The surface that the binder covered lay mostly along one helix of the target, a DUF2023 domain-containing protein from an unclassified Porphyromonas. Leucines and an alanine formed a nonpolar patch there, with a glutamate toward one end and arginine and lysine side chains toward the other. The 85-residue minibinder met this surface with three strands and their adjoining loops.

Target sequence: MQRIAIHHIYEYEKGIRCMVLCTLELEELALIQRKLEGRGIAYFTQPTPKQTKINLFFGRKECVDMISYFLQDKYLHELNAEQDFILGSLLGYDLCGQCARYQKRMQLIGQEGTIA

Starting binder sequence: GATKKDVIKAAKEIAGGLPKGVSIKMKVVEQFDDDRDHDVYNFIFQINGPKVSKILITAFDEKEPDSMAKVLSLLRKVVQEVLNN

Predicted structure:
């Protein structure tokens, strides 16, 4: 929702987050882009696979640039386990939770080692 | 200056000059820009080609003198990207 994205812009400006991901309706994006550009905030967009919505990443240029590189030829669900972990970390998600998520993915592809 | 109707007309002229198999679909939504205290037009262009399709989403602001030129420049750029594939 557009109001949620605008709220995240204000919180980003206070230094709370390094990068934010919002999923927007296509009709919502252009105004948010204008707000980000007017504030000098880096951003990257990618339509969802069904092209019914758009993922907006915004924040520090180094974070946005890294994610834009990961997604230049793939969608979010196609990120490998390491890229997914990096994304979650940049978005400020709980690191222990990201580790658990990584282990679960490695178990599903048969790479989970047996560790005591 | 330029109006929303001028942008729509220009976009249709660009679409009319495209080769077979390449098309443009367009949607326009008016929104209030509270930073500028006036309405702007959000243009959504879907450019469909035989190999790839792309979406361009950009704002048109009737109060900004270069806004139409910027919208059309972006549209032509994306159209060219579709044509080059």
């Amino acid at each position: 929702m557009q109001r949620i994205a605008i709220h995240h812009i204000y919180e980003y400006e206070k230094g709370i987050r390094c990068m934010v991901l919002c999923t927007l309706e296509l009709e919502e994006l252009a105004l948010i882009q204008r707000k980000l550009e007017g504030r000098g905030i880096a951003y990257f967009t990618q339509p969802t696979p069904k092209q019914t919505k758009i993922n907006l990443f915004f924040g520090r240029k180094e974070c946005v640039d890294m994610i834009s590189y990961f997604l230049q030829d793939k969608y979010l669900h196609e990120l490998n386990a390491e890229q997914d972990f990096i994304l979650g970390s940049l978005l400020g998600y709980d690191l222990c939770g990201q580790c658990a998520r990584y282990q679960k993915r490695m178990q599903l592809i048969g790479q989970e080692g047996t560790i005591a | 200056g330029a109006t929303k109707k001028d942008v729509i007309k220009a976009a249709k002229e660009i679409a009319g000059g495209l080769p077979k198999g390449v098309s443009i679909k367009m949607k326009v939504v008016e929104q209030f820009d509270d930073d500028r205290d006036h309405d702007v037009y959000n243009f959504i262009f879907q450019i469909n080609g035989p190999k790839v399709s792309k979406i361009l989403i950009t704002a048109f602001d009737e109060k900004e003198p270069d806004s139409m030129a910027k919208v059309l420049s972006l549209l032509r750029k994306v159209v060219q990207e579709v044509l080059n594939n």

All structures and effects described here were predicted by a model, and real binding may differ. Each round altered the current lead, the best design up to that point, beginning with the starting sequence.

The first round tried K27R+A59V. Binder Lys27 had formed a salt bridge with target Glu27, and binder Ala59 had rested against target Arg34. For binding to the target, the pair was predicted to be very harmful. No reliable bound arrangement emerged. Valine may have crowded Arg34, or arginine may have fitted the salt bridge poorly, but the two effects could not be separated.

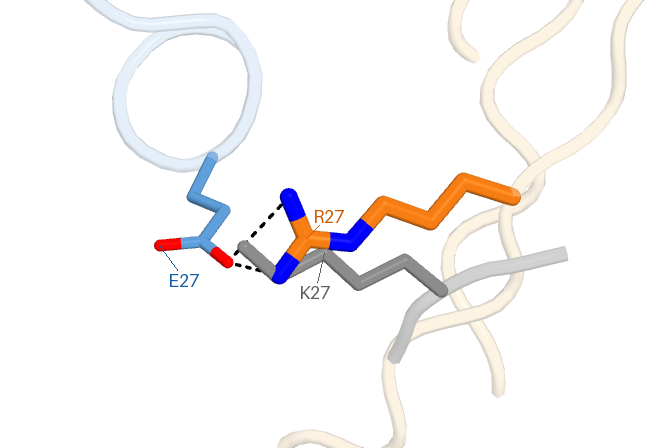
K27R beside target Glu27, with the old side chain in gray, the new one in orange and the target in blue. In every panel, a dashed line is a polar contact in that particular model; some don't hold up in repeat predictions, and the text doesn't count them.

V40D+D61Y changed two binder residues that lay against target Arg34: Val40 on the second strand and Asp61 in a loop, the latter also forming a salt bridge with it. The prediction placed this variant far below the current lead, and its position on the target was uncertain. An aspartate at position 40 apparently could not make up for the nonpolar contact and ion pair removed.

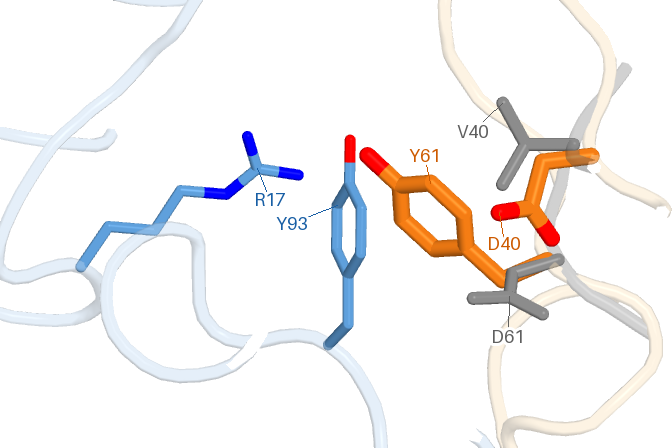
V40D+D61Y, with the old binder superimposed on the new pose and target Arg17 and Tyr93 drawn.

D61P then altered binder Asp61, the charged partner of target Arg34, on its own. The computed result was a large regression from the current lead. The binder could not be placed with confidence. Proline removes the charge and restricts the backbone, and either could have spoiled the loop's fit around the arginine.

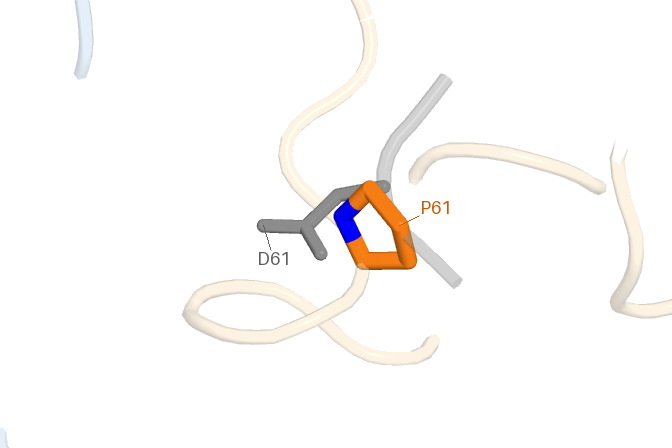
D61P, with the old binder superimposed on the new pose.

D34E+D35K fell in the loop after the binder's first strand, where Asp34 had paired with target Lys35, and Asp35 with target Lys35 and Arg39. For predicted binding, these changes were strongly detrimental. The model offered no dependable complex. A lysine facing two positive side chains was a plausible cause, although the longer glutamate may also have contributed.

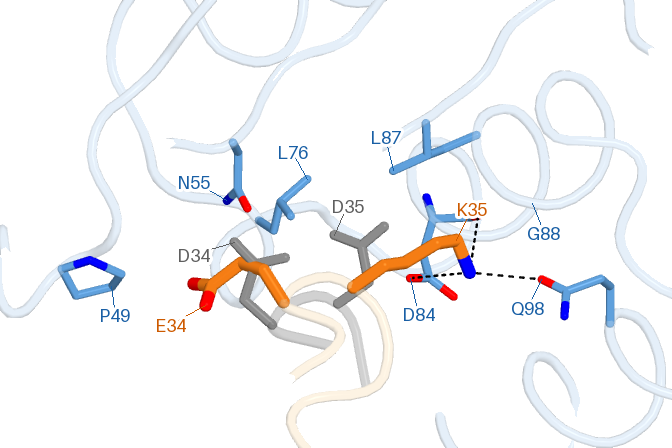
D34E+D35K, with the old binder overlaid on the new pose and target residues including Leu76, Asp84 and Leu87 drawn.

In Q31P+I55S, the replaced binder glutamine had made hydrogen bonds to target Gln2 and the backbone of target Glu27, while the isoleucine had touched target Gln51. The model ranked the pair far beneath the current lead and left the docking unresolved. Proline cannot make glutamine's side-chain hydrogen bonds and tends to distort strands, and serine gives up nonpolar surface, so both were suspect.

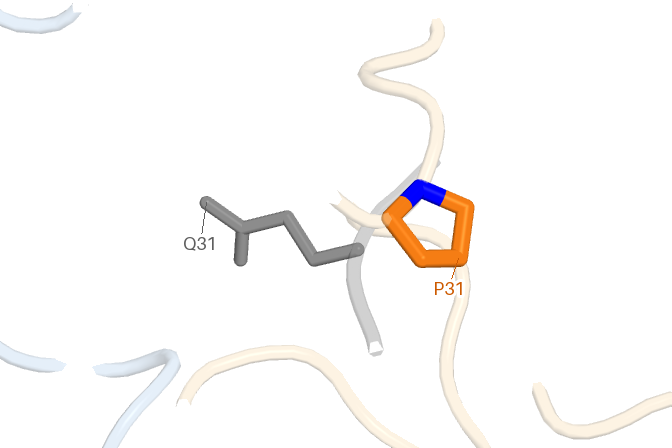
Q31P, with the old binder overlaid on the new pose.

Q31K exchanged only that glutamine, the hydrogen-bonding partner of target Gln2 and Glu27. It was predicted to be a major step back from the current lead, with no trustworthy interface to inspect. Lysine can donate hydrogen bonds but cannot accept them, which suggested that this site suited a neutral amide better than a positive charge, even near a glutamate.

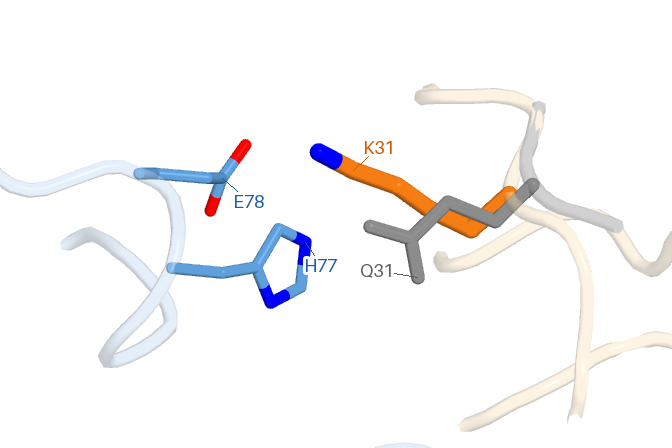
Q31K, with the old binder superimposed on the new pose and target His77 and Glu78 drawn.

N42A+I57V shortened two side chains on the binder's sheet. Asn42 had hydrogen-bonded to the backbone of target Glu27 and touched target Ala30, and Ile57 had lain against target Leu26, Leu29 and Ala30. For modelled binding, the pair was highly beneficial, and this design became the current lead.

Binder Ala42 only grazed the asparagine's former partners. Val57 kept its contacts with target Leu29 and Ala30 and added a backbone hydrogen bond to target Gln33, while binder Ile55 now reached target Pro47. Smaller side chains may have let the sheet settle better against the helix, though this round could not apportion the gain.

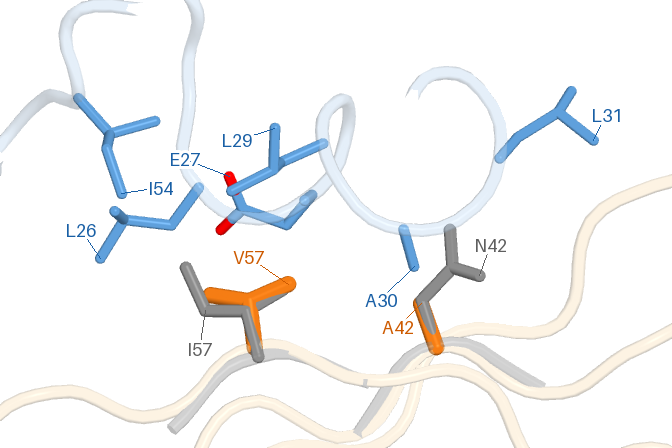
N42A+I57V with target Leu26, Glu27, Leu29, Ala30, Leu31 and Ile54.

On this new background came K27A+S53A. Binder Lys27 had lain along target Glu27 and formed a salt bridge with it, whereas binder Ser53 had only brushed target Gln51. The calculation put the variant far below the current lead. Neither alanine held a steady contact with the target. Losing the partner for Glu27 seemed a likely cause, but a role for the serine was not excluded.

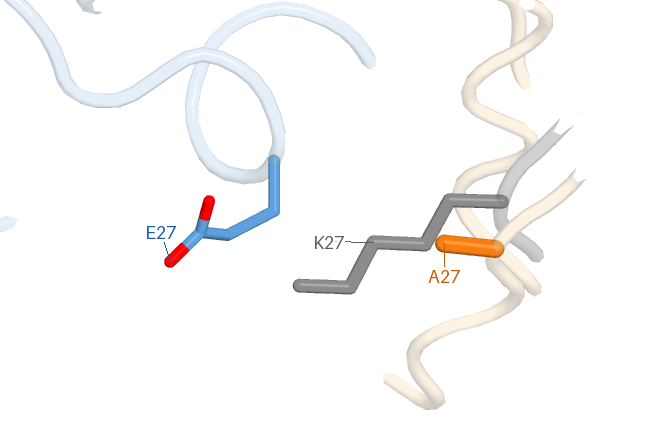
K27A with target Glu27.

V40F put an aromatic ring in place of binder Val40, which had touched target Arg34. The predicted result was an improvement on the current lead, and the change was carried forward with N42A+I57V. Phe40 spanned target Ala30, Leu31 and Arg34. The ring probably helped by covering nonpolar helix surface beyond the reach of valine while keeping contact with the arginine.

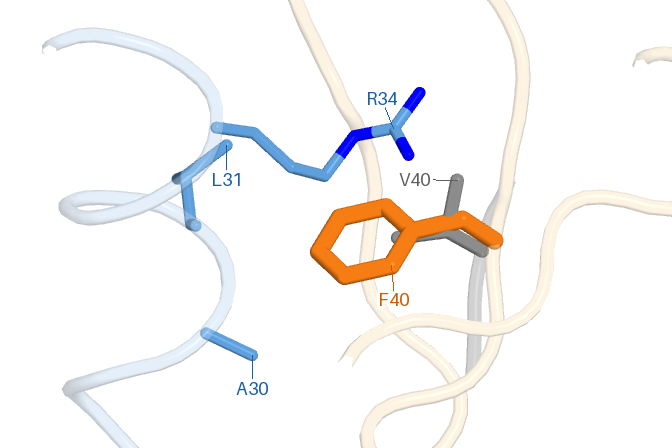
V40F with target Ala30, Leu31 and Arg34.

I55V trimmed binder Ile55, which by then rested on target Leu26, Pro47 and Gln51. For predicted binding, the change was inconsequential, and it was not kept. Valine touched the same residues, so the extra carbon appeared dispensable. A backbone hydrogen bond formed between binder Ser53 and target Gln51, while the one between binder Val57 and target Gln33 disappeared.

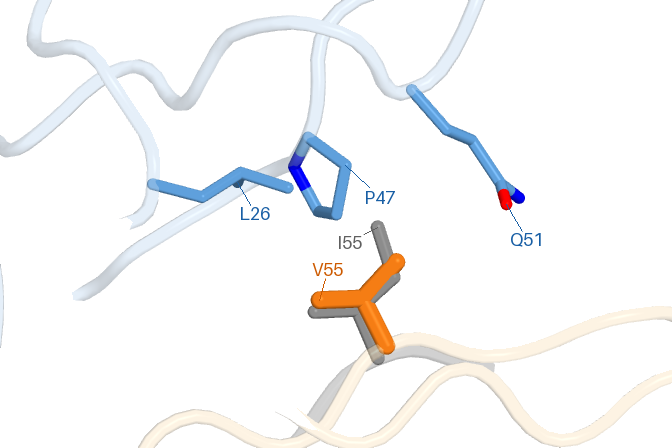
I55V with target Leu26, Pro47 and Gln51.

F40V+V57I restored two of the binder's starting residues. Phe40 had covered target Ala30, Leu31 and Arg34, and Val57 had touched target Leu29 and Ala30, with a backbone hydrogen bond to Gln33. The prediction placed the pair below the current lead. Val40 scarcely reached Arg34, and although Ile57 added target Leu26, binder Ile55 lost both Leu26 and Pro47. Given the earlier effect of V40F alone, removal of the ring was the likely cost.

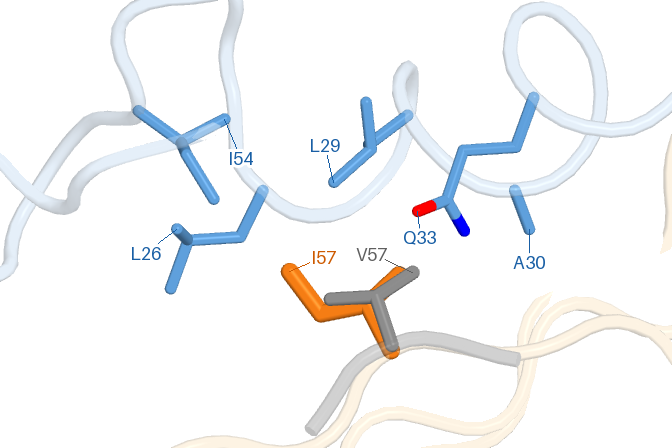
V57I with target Leu26, Leu29, Ala30, Gln33 and Ile54.

K27N replaced the binder lysine that had formed an ion pair with target Glu27. The model showed essentially no change from the current lead, which kept its lysine. Asn27 made a hydrogen bond to the same glutamate. A neutral polar partner thus seemed able to stand in for a charged one, in a way that alanine could not.

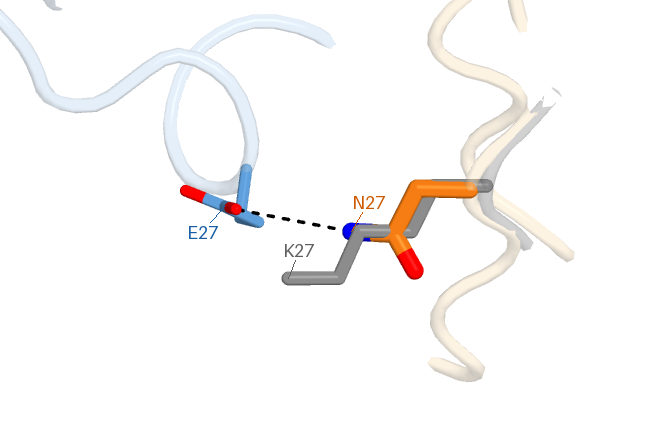
K27N with target Glu27.

D35W introduced a large aromatic side chain where binder Asp35 had bridged target Lys35 and Arg39. For binding to the target, it was predicted to be harmful. Tryptophan leaned against Lys35, but both salt bridges were gone. Nonpolar contact was apparently a poor exchange for complementary charge at this end of the helix.

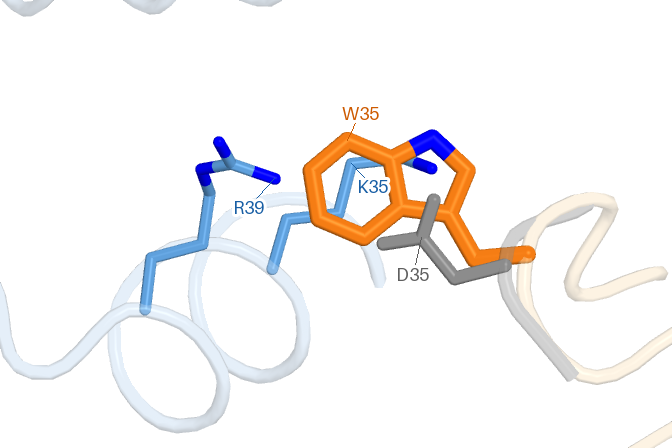
D35W with target Lys35 and Arg39.

D33E+I44V combined two conservative changes. Binder Asp33 had touched target Leu31 and paired with target Arg34, and binder Ile44 had sat against target Leu26 and Glu27. The model ranked the variant far below the current lead and could not settle on a bound arrangement. Both changes preserved chemical character, so side-chain length probably mattered at one or both positions.

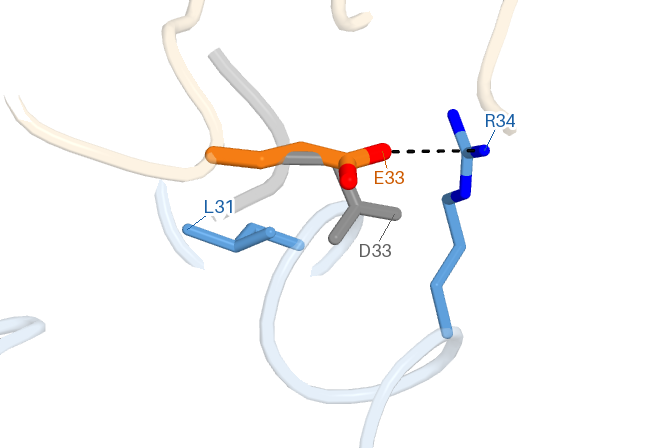
D33E with target Leu31 and Arg34.

V57I was then tried alone, at the binder valine that touched target Leu29 and Ala30 and hydrogen-bonded through the backbone to target Gln33. The computed result was about the same as for the current lead, and valine stayed. Isoleucine gained target Leu26 and lost the bond to Gln33, while binder Ser53 gained a backbone hydrogen bond to target Gln51. This tolerance pointed to F40V as the harmful part of F40V+V57I. It also hinted that N42A mattered in the earlier gain, although that change was never tested alone.

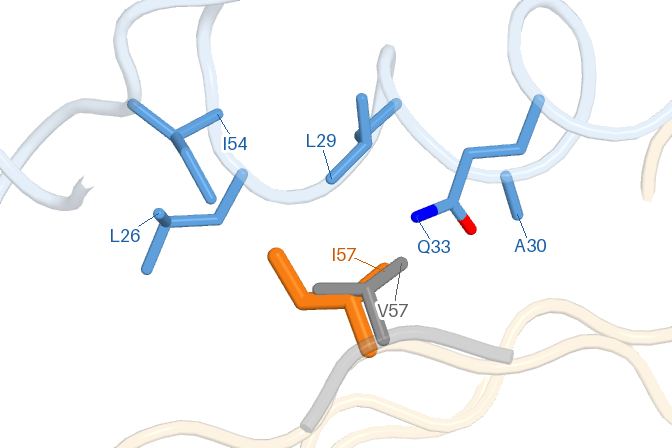
V57I beside target Leu26, Leu29, Ala30, Gln33 and Ile54.

K63E reversed the charge of binder Lys63, a loop residue with no lasting target contact. For expected binding, it made little difference and was not adopted. The glutamate also found no steady partner, presumably lying too far from the target's basic side chains for its charge to matter.

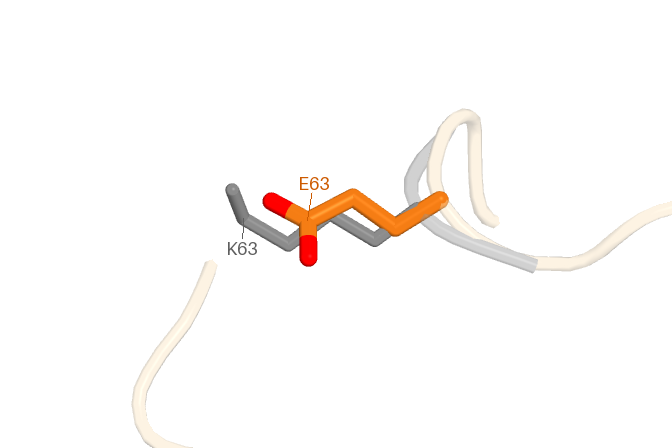
K63E in the binder, with no target residue near enough to be drawn.

I44R placed a long, charged side chain at binder Ile44, which had rested on target Leu26 and Glu27. The prediction put it far below the current lead, and no credible placement of the binder was found. Any attraction to Glu27 was probably outweighed by the difficulty of fitting a bulky charged group against Leu26.

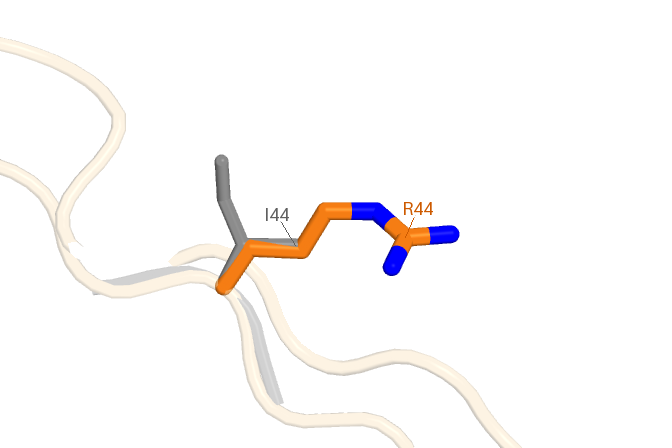
I44R, with the old binder overlaid on the new pose.

The best design overall carried V40F+N42A+I57V. It was predicted to bind far better than the starting design, and its interface was modelled with confidence.

Final binder sequence: GATKKDVIKAAKEIAGGLPKGVSIKMKVVEQFDDDRDHDFYAFIFQINGPKVSKILVTAFDEKEPDSMAKVLSLLRKVVQEVLNN

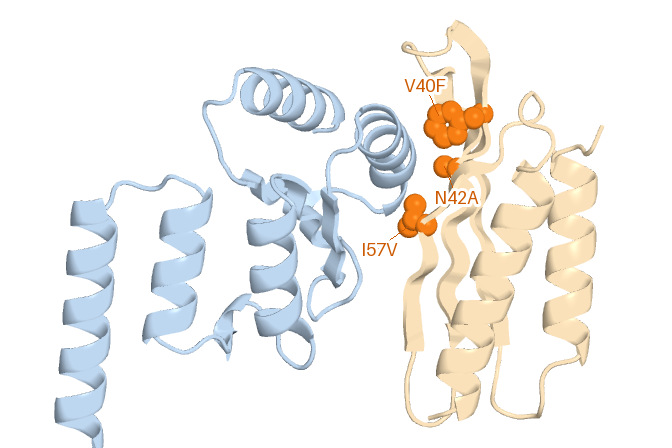
The whole final complex, with the target in pale blue, the binder in pale orange and side chains that differ from the start as orange spheres.

Against this target, the predictions favored a closely fitted nonpolar sheet bordered by acidic residues. On the binder, that meant an aromatic ring at position 40 over target Ala30, Leu31 and Arg34, isoleucine at 44 against target Leu26, and probably a small residue at 42. Either valine or isoleucine served at 55 and 57. Binder Asp33, Asp61 and Glu64 paired with target Arg34, while binder Asp34 and Asp35 met the basic patch of target Lys35 and Arg39. Around target Glu27, the model favored glutamine at binder position 31 and accepted lysine or asparagine at 27.

The single changes that the predictions disfavored were lysine at binder position 31, tryptophan at 35, arginine at 44 and proline at 61. Evidence from paired changes was less specific, but it counselled caution over enlarging Ala59, lengthening Asp33 or Asp34, shortening Ile44, placing alanine or arginine at 27, making 40 or 55 polar, or turning a positive charge toward the basic end of the target helix.